Engineer: What is the target?

Analyst: It is an acyl-CoA thioester hydrolase from Sphingomonadales, possibly just one domain. The site is a stretch of strands with neighboring loops.

Engineer: The target sequence is: MARPAPWRLDADRFAHRTLFQTRYQDLDPNGHINNVAYAALFESARVRFNAAIALDRWRDLRFLVAKVELNYLAEGHFPADVEIATAVGPIGGRSWHLLSTMFQDGVALATCDTVLVASKAADGLPPAMRAALAAAQSPAGDQSRASVSGSGLPS

The starting design, an 83-residue minibinder, is: SNEKKTAEELYNLIKEPLDNELKYAESEEERKEMFEEYSSDILDVHFDGYYPDYPKEDRKKVKEIVREKGLEEGIKYWVKTAQ

The two are predicted to dock like this:
């Protein structure tokens, strides 16, 4: 399995971060945060990220979550908080990537790469929407970890 | 990497996000409309992710088969022709 690019593992490389309290009910029998909880926390972080960059103004374009890839790196624990950092990755004609990393006490626990589509954007992303996404794009641009660049981008 | 995926693997990868949307359909007519709208977009994301060089005309044929015969048959065609 391919390793995330190094910048993904450094919270200081992300401008957008959300803190979440862990919950006892989310622990597996070994006392670690279960995988379902990781997915739910990443989903919450994406929703908060969209609000932070005012992306919801384009909700009429219908945001479809077309792909979610969770990469599990380390065990999480209770009761320490987790922090999820999110940046925009590659931006396509009417699609974009959200690249998130979950941290606990400075340790990267997991990455989550999500591809979204504005399903009703027949003529592509509105220029103002594309600008909002680009302004929140990762410092590494579209080279986060893909072995083949341009996922979701027109060629 | 150039890892090829089986038809079963691609089916599962595409069916999961599709089903997550379709569960909110309130009628069979709405479900059919949602299926047609979202399956095309989800397929395009996965074409680009796993087979970026898969030709546009072949992608169009996959989508046609999905509309006519369902997701499983369209993905079988995709895997057979994406060699």
């Amino acid at each position: 399995m391919a390793r995330p690019a190094p910048w993904r593992l450094d919270a200081d490389r992300f401008a957008h971060r959300t803190l979440f309290q862990t919950r006892y009910q989310d622990l597996d029998p070994n006392g670690h945060i279960n995988n379902v909880a990781y997915a739910a926390l990443f989903e919450s972080a994406r929703v908060r990220f969209n609000a932070a960059i005012a992306l919801d103004r384009w909700r009429d374009l219908r945001f479809l979550v077309a792909k979610v890839e969770l990469n599990y790196l380390a065990e999480g624990h209770f009761p320490a908080d987790v922090e999820i950092a999110t940046a925009v990755g590659p931006i396509g004609g009417r699609s974009w990537h959200l690249l998130s990393t979950m941290f606990q006490d400075g340790v990267a626990l997991a990455t989550c790469d999500t591809v979204l589509v504005a399903s009703k954007a027949a003529d592509g992303l509105p220029p103002a929407m594309r600008a909002a996404l680009a302004a929140a794009q990762s410092p590494a641009g579209d080279q986060s970890r893909a072995s083949v660049s341009g996922s979701g981008l027109p060629s | 990497s150039n890892e090829k995926k089986t038809a079963e693997e691609l089916y599962n990868l595409i069916k999961e996000p599709l089903d997550n949307e379709l569960k909110y359909a309130e009628s069979e007519e709405e479900r059919k409309e949602m299926f047609e709208e979202y399956s095309s977009d989800i397929l395009d994301v996965h074409f680009d992710g796993y087979y970026p060089d898969y030709p546009k005309e072949d992608r169009k044929k996959v989508k046609e088969i999905v509309r006519e015969k369902g997701l499983e048959e369209g993905i079988k065609y995709w895997v057979k022709t994406a060699q």

How do they meet?

Analyst: Mostly through the binder's second helix, which lies across target Leu64, Ala66, Lys67, Val115 and Val117 and reaches Arg62 and Arg94 in the loops. All structures and binding outcomes here are computed, not measured.

Engineer: What does a binder with tryptophan in place of Glu37, tyrosine in place of Val45 and threonine in place of Asp48 do?

Analyst: Val45 rests against target Ala66, Lys67 and Val115, Glu37 grazes target Ser119 and Lys120, and Asp48 has no regular partner. Predicted affinity is far lower, with no reliable pose. Tyrosine may be too large for valine's spot, though any of the substitutions could be responsible.

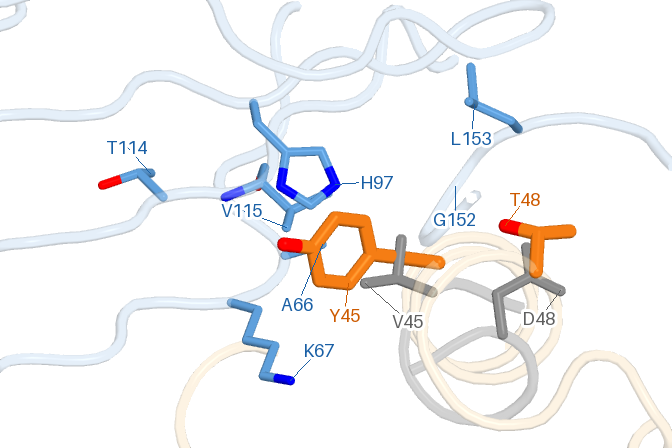
Tyr45 and Thr48 overlaid on the earlier pose near target Ala66, Lys67 and Val115, with old side chains gray, new ones orange and target residues blue. Each close-up shows one of several predicted models, with close polar atoms joined by dashes; the text counts only contacts that most of the models share.

Engineer: And isoleucine in place of Tyr38, phenylalanine in place of Ile42 and threonine in place of Asp48?

Analyst: Tyr38 hydrogen-bonds to target Arg62 and contacts Leu64 and Ser119, while Ile42 covers target Leu64 and Ala66. This mutant has far lower predicted affinity and no dependable placement. Isoleucine cannot make that hydrogen bond, and phenylalanine may crowd the strand.

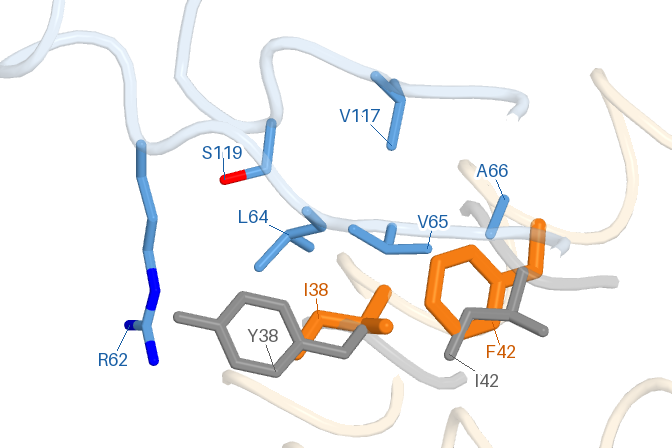
Ile38 and Phe42 with target Arg62, Leu64 and Ala66.

Engineer: What about serine in place of Glu21, glutamate in place of Asp41 and aspartate in place of Gly49?

Analyst: Glu21 leans on target Leu64, Asp41 pairs with target Arg94 and touches Val117, and Gly49 brushes target Ser151. Predicted affinity comes out lower. Glu41 keeps the Arg94 salt bridge and Asp49 forms one with target Lys67, but the binder shifts, Ser21 hardly reaches Leu64, and Tyr38 loses its bond to Arg62. Those losses may outweigh the gain.

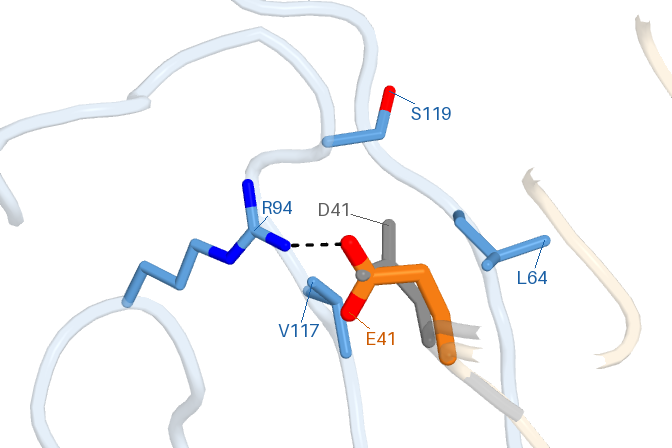
Glutamate in place of Asp41, with target Leu64, Arg94 and Val117.

Engineer: Take lysine in place of Tyr24, glutamine in place of Tyr38 and glutamate in place of Tyr50.

Analyst: Tyr24 makes no lasting contact, Tyr38 meets target Arg62, Leu64 and Ser119, and Tyr50 lies against target Lys67. Predicted affinity is higher, making this the best design so far. In a shifted pose, Glu50 forms a salt bridge with Lys67, Gln38 retains Leu64, and Asp41 gains a hydrogen bond to Ser119. Lys24 stays clear of the target. The charge pairing plausibly helps, but it is not isolated.

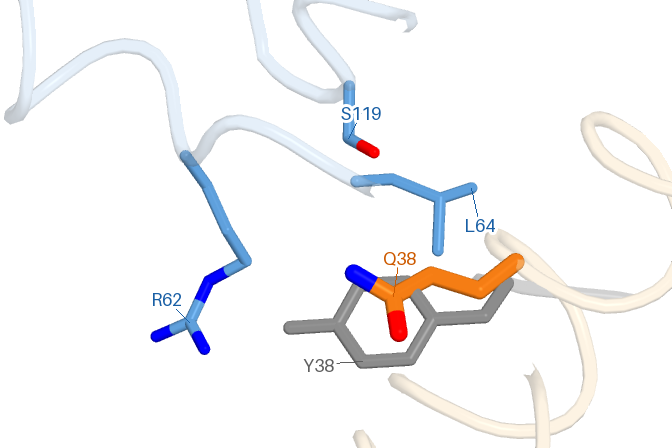
Glutamine in place of Tyr38, with target Arg62, Leu64 and Ser119.

Engineer: On that design, how about methionine in place of Pro17, phenylalanine in place of Val45 and glutamine in place of His46?

Analyst: Pro17 and Val45 both contact target Ala66, Val45 also meets target Val115 and Lys67, and His46 lies along Lys67. The result is far lower predicted affinity, without a credible pose. Larger side chains over Ala66 could hold the helices away from the strand.

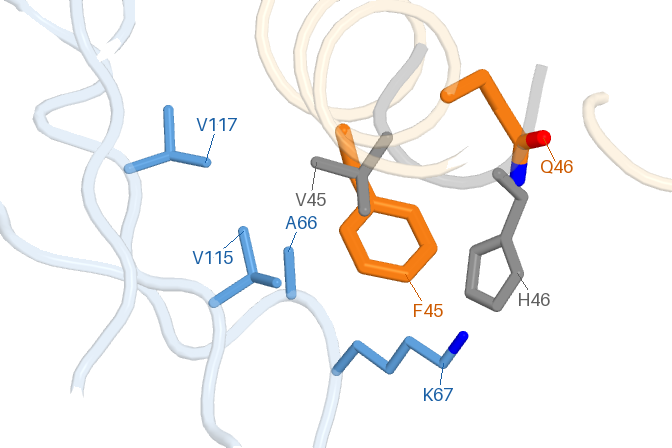
Phe45 and Gln46 with target Ala66, Lys67 and Val115.

Engineer: And methionine in place of Glu21, glutamate in place of Asp41 and glutamate in place of Ile42?

Analyst: Glu21 touches target Leu64, Asp41 engages target Arg94, Val117 and Ser119, and Ile42 sits over Leu64 and Ala66. Predicted affinity is far lower, and the complex is uncertain. Burying a charge at position 42 on that nonpolar patch is one likely cost.

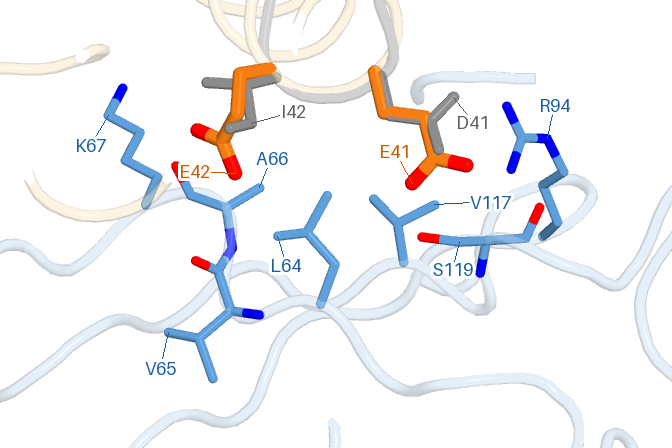
Glu41 and Glu42 overlaid on the earlier pose near target Leu64, Ala66 and Arg94.

Engineer: What does alanine in place of Pro17 do alone?

Analyst: Pro17, in the first helix, contacts target Ala66. Predicted affinity is about the same, so the substitution is not kept. Alanine makes the same contact, suggesting that either small side chain fits. Elsewhere, polar contacts are traded: binder Lys5 pairs with target Glu69, for example, while Glu37 loses target Lys120.

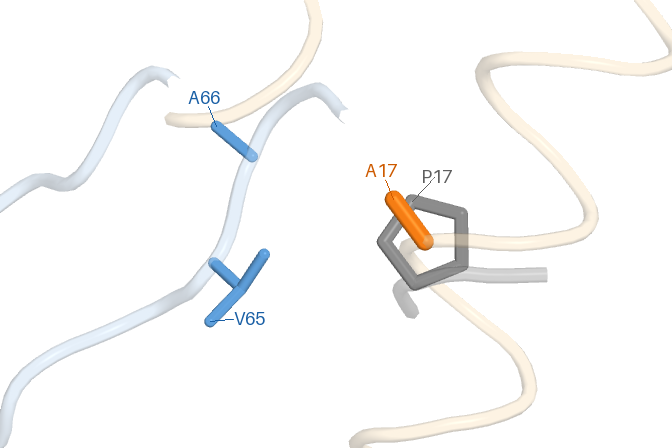
Alanine in place of Pro17, with target Val65 and Ala66.

Engineer: How about leucine in place of Glu30, leucine in place of Val45 and isoleucine in place of Asp48?

Analyst: Glu30 skims target Arg62, Val45 fits against target Ala66, Lys67 and Val115, and Asp48 is free. Far lower affinity is predicted, with no trustworthy pose. Even leucine may be too long at position 45, though removing acids near a positively charged site could also matter.

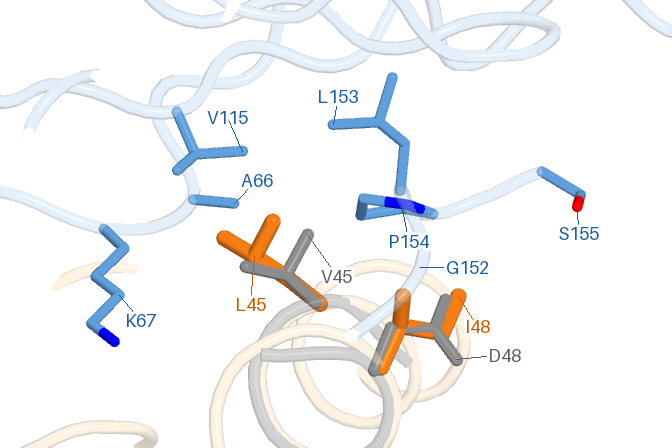
Leu45 and Ile48 overlaid on the earlier pose near target Ala66, Lys67 and Val115.

Engineer: And glutamate in place of Asp48, leucine in place of Glu50 and leucine in place of Pro52?

Analyst: Only Glu50 has a steady partner, through its salt bridge to target Lys67. Predicted affinity is far lower, and the binder finds no convincing position. Leucine cannot pair with lysine, but replacing the proline might also disturb the binder's loop.

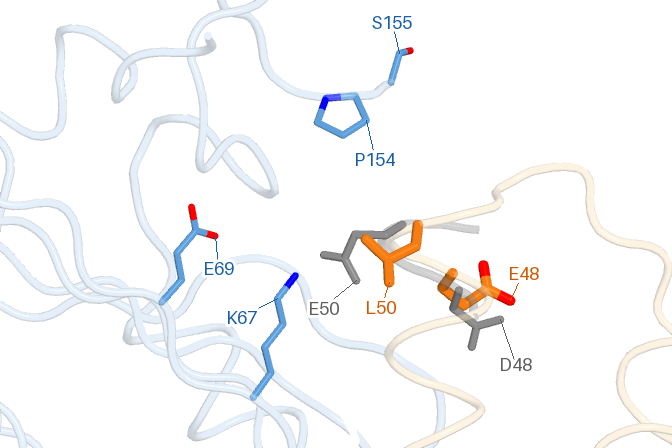
Glu48 and Leu50 with target Lys67 and Glu69.

Engineer: What about just aspartate in place of Gln38?

Analyst: Gln38 rests on target Leu64. Here predicted affinity is higher, and this becomes the best design so far. Asp38 keeps Leu64 and adds a salt bridge to target Arg62, which binder Glu21 now pairs with too, although Asp41 loses Ser119. A negative charge beside that arginine is the likely benefit.

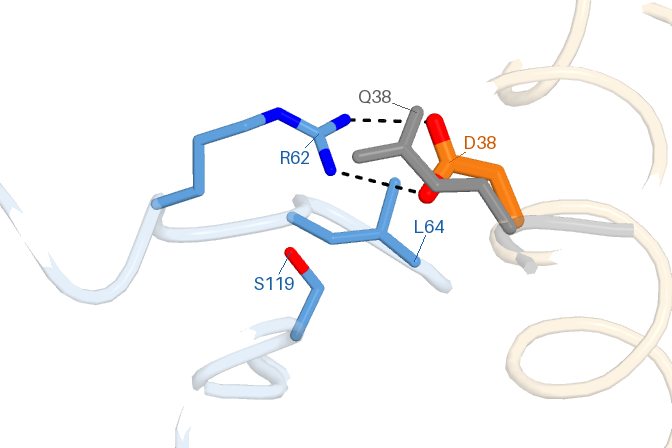
Aspartate in place of Gln38, with target Arg62, Leu64 and Ser119.

Engineer: From there, what of leucine in place of Glu21, glutamine in place of Glu37 and leucine in place of Asp48?

Analyst: Glu21 pairs with target Arg62 and touches Leu64, Glu37 pairs with target Lys120, and Asp48 grazes the target's tail. The mutant's predicted affinity is far lower, with its pose unresolved. Every substitution removes a negative charge, which may weaken attraction to this site.

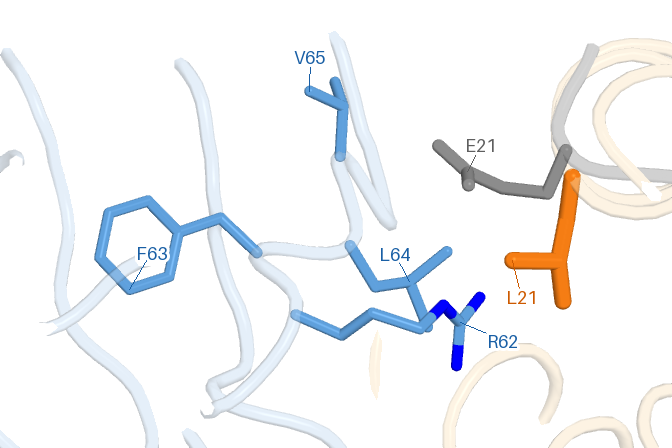
Leu21 overlaid on the earlier pose near target Arg62 and Leu64.

Engineer: And alanine in place of Pro17, alanine in place of Glu21 and aspartate in place of Gly49?

Analyst: Pro17 touches target Ala66, Glu21 meets target Arg62 and Leu64, and Gly49 has no stable contact. Predicted affinity is higher, so all three carry forward in the best design so far. The binder shifts, with Ala17 still on Ala66 and Ala21 only brushing its old partners. Asp49 forms a salt bridge with target Lys67, and binder Lys5 reaches target Glu69. These pairs may explain the gain, and Glu21's salt bridge appears dispensable here.

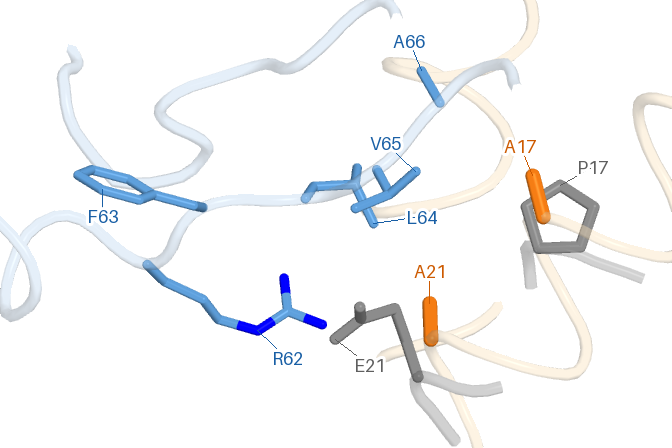
Ala17 and Ala21 with target Arg62, Leu64 and Ala66.

Engineer: What happens with isoleucine in place of Asp38, serine in place of Val45 and aspartate in place of His46?

Analyst: Asp38 engages target Arg62 and Leu64, Val45 contacts target Ala66 and Val115, and His46 hydrogen-bonds to Ala66's backbone while lying along Lys67. Predicted affinity is far lower, and no firm pose emerges. A salt bridge, nonpolar packing and a backbone bond are all at risk, so the cause cannot be singled out.

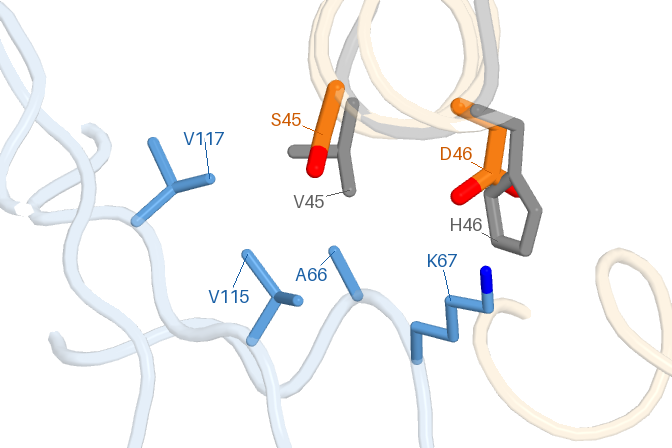
Ser45 and Asp46 overlaid on the earlier pose near target Ala66, Lys67 and Val115.

Engineer: And tyrosine in place of Ala17?

Analyst: Ala17 sits against target Ala66. With tyrosine, predicted affinity is lower. The ring touches target Ala66 and Lys67, and its hydroxyl bonds to the backbone of Val68, but binder Lys5 loses Glu69 and Glu50 loses Lys67. Its bulk seems to disturb the neighboring charge pairs, despite the added contacts.

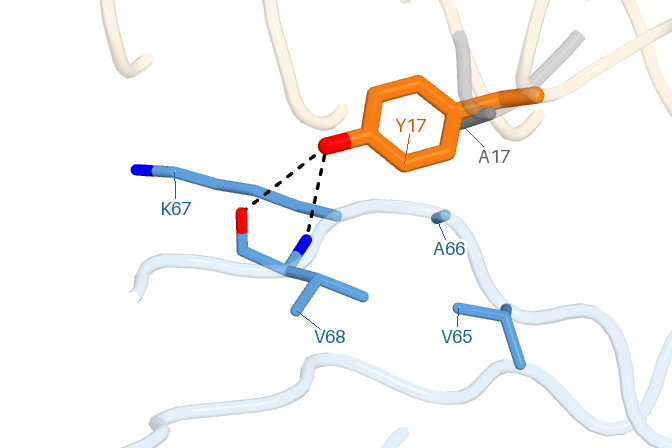
Tyrosine in place of Ala17, with target Ala66, Lys67 and Val68.

Engineer: What about aspartate in place of Glu3?

Analyst: Glu3, in the binder's opening loop, touches target Met1. Lower affinity is predicted. Asp3 has no steady partner, and nearby Lys5 loses its salt bridge to target Glu69. That indirect loss may matter, though the contacts do not show why it happens.

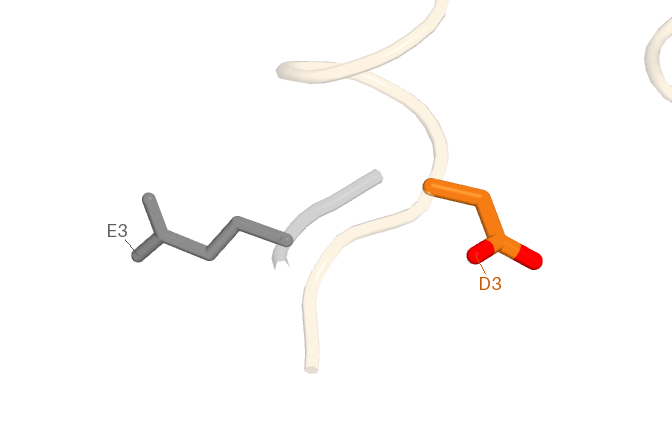
Aspartate in place of Glu3, with the old binder overlaid on the new pose and no target residue close enough to draw.

Engineer: And asparagine in place of Asp49?

Analyst: Asp49 forms a salt bridge with target Lys67. Predicted affinity is far lower for this mutant. Asn49 only skims target Lys67, Val115 and Val148. Asparagine is nearly the same size but neutral, which points to the charge as what matters.

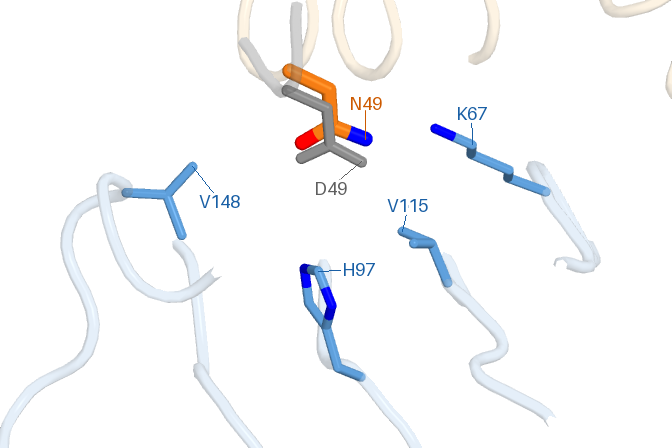
Asparagine in place of Asp49, with target Lys67, Val115 and Val148.

Engineer: How does histidine in place of Lys5 fare?

Analyst: Lys5 pairs with target Glu69 but sits near the like charge of target Lys67. Predicted affinity is essentially unchanged, and lysine stays. His5 hydrogen-bonds to Glu69, while binder Glu50 loses its bridge to Lys67. Relief from repulsion may offset the weaker pairing.

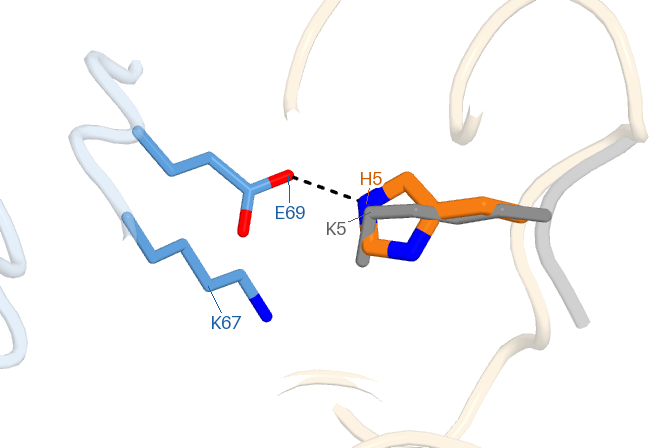
Histidine in place of Lys5, with target Lys67 and Glu69.

Engineer: And methionine in place of Glu3?

Analyst: Again Glu3 starts against target Met1. Predicted affinity holds about level, so glutamate remains. Met3 has no lasting contact either, which suggests that losing Met1 does not explain the aspartate result.

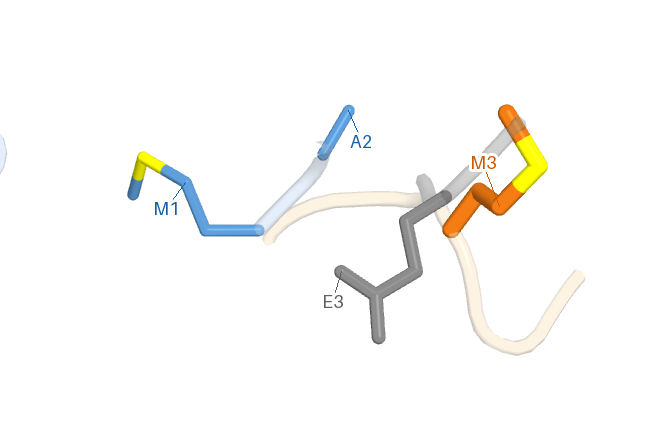
Methionine in place of Glu3, with target Met1 and Ala2.

Engineer: Which design is best overall?

Analyst: The one with Ala17, Ala21, Lys24, Asp38, Asp49 and Glu50. Its predicted affinity is far higher than the starting design's, and its interface is modelled with confidence.

Its sequence is: SNEKKTAEELYNLIKEALDNALKKAESEEERKEMFEEDSSDILDVHFDDEYPDYPKEDRKKVKEIVREKGLEEGIKYWVKTAQ

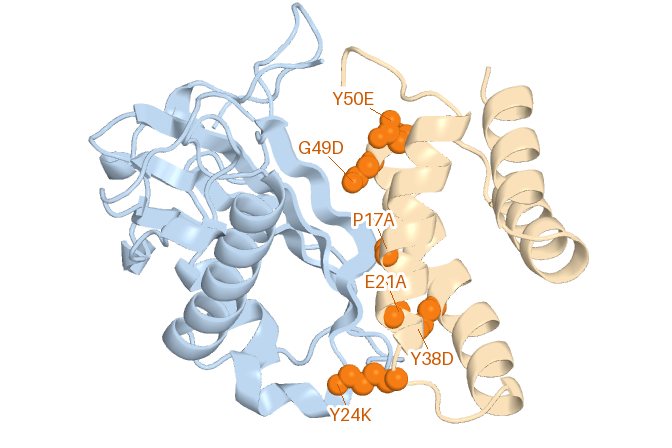
The final complex, with the target pale blue, the binder pale orange and side chains that differ from the start as orange spheres.

Engineer: So what does this target want from a binder?

Analyst: The predictions favor a compact nonpolar center bordered by acids. Binder Ile42 and Val45 cover target Leu64, Ala66 and Val115, a small residue at position 17 meets Ala66, and His46 bonds to its backbone. Around them, binder Asp38 pairs with target Arg62, Asp41 with Arg94, and Asp49 and Glu50 with Lys67. Single substitutions support the charges at positions 38 and 49 most clearly. At the edge, binder position 5 can offer target Glu69 either lysine or histidine.

The predictions disfavor neutralizing Asp49, tyrosine at position 17 and aspartate at position 3. Every mutant altering Ile42, Val45 or His46 has far lower predicted affinity, so bulkier or more polar replacements in the center look risky, although those substitutions always come with others.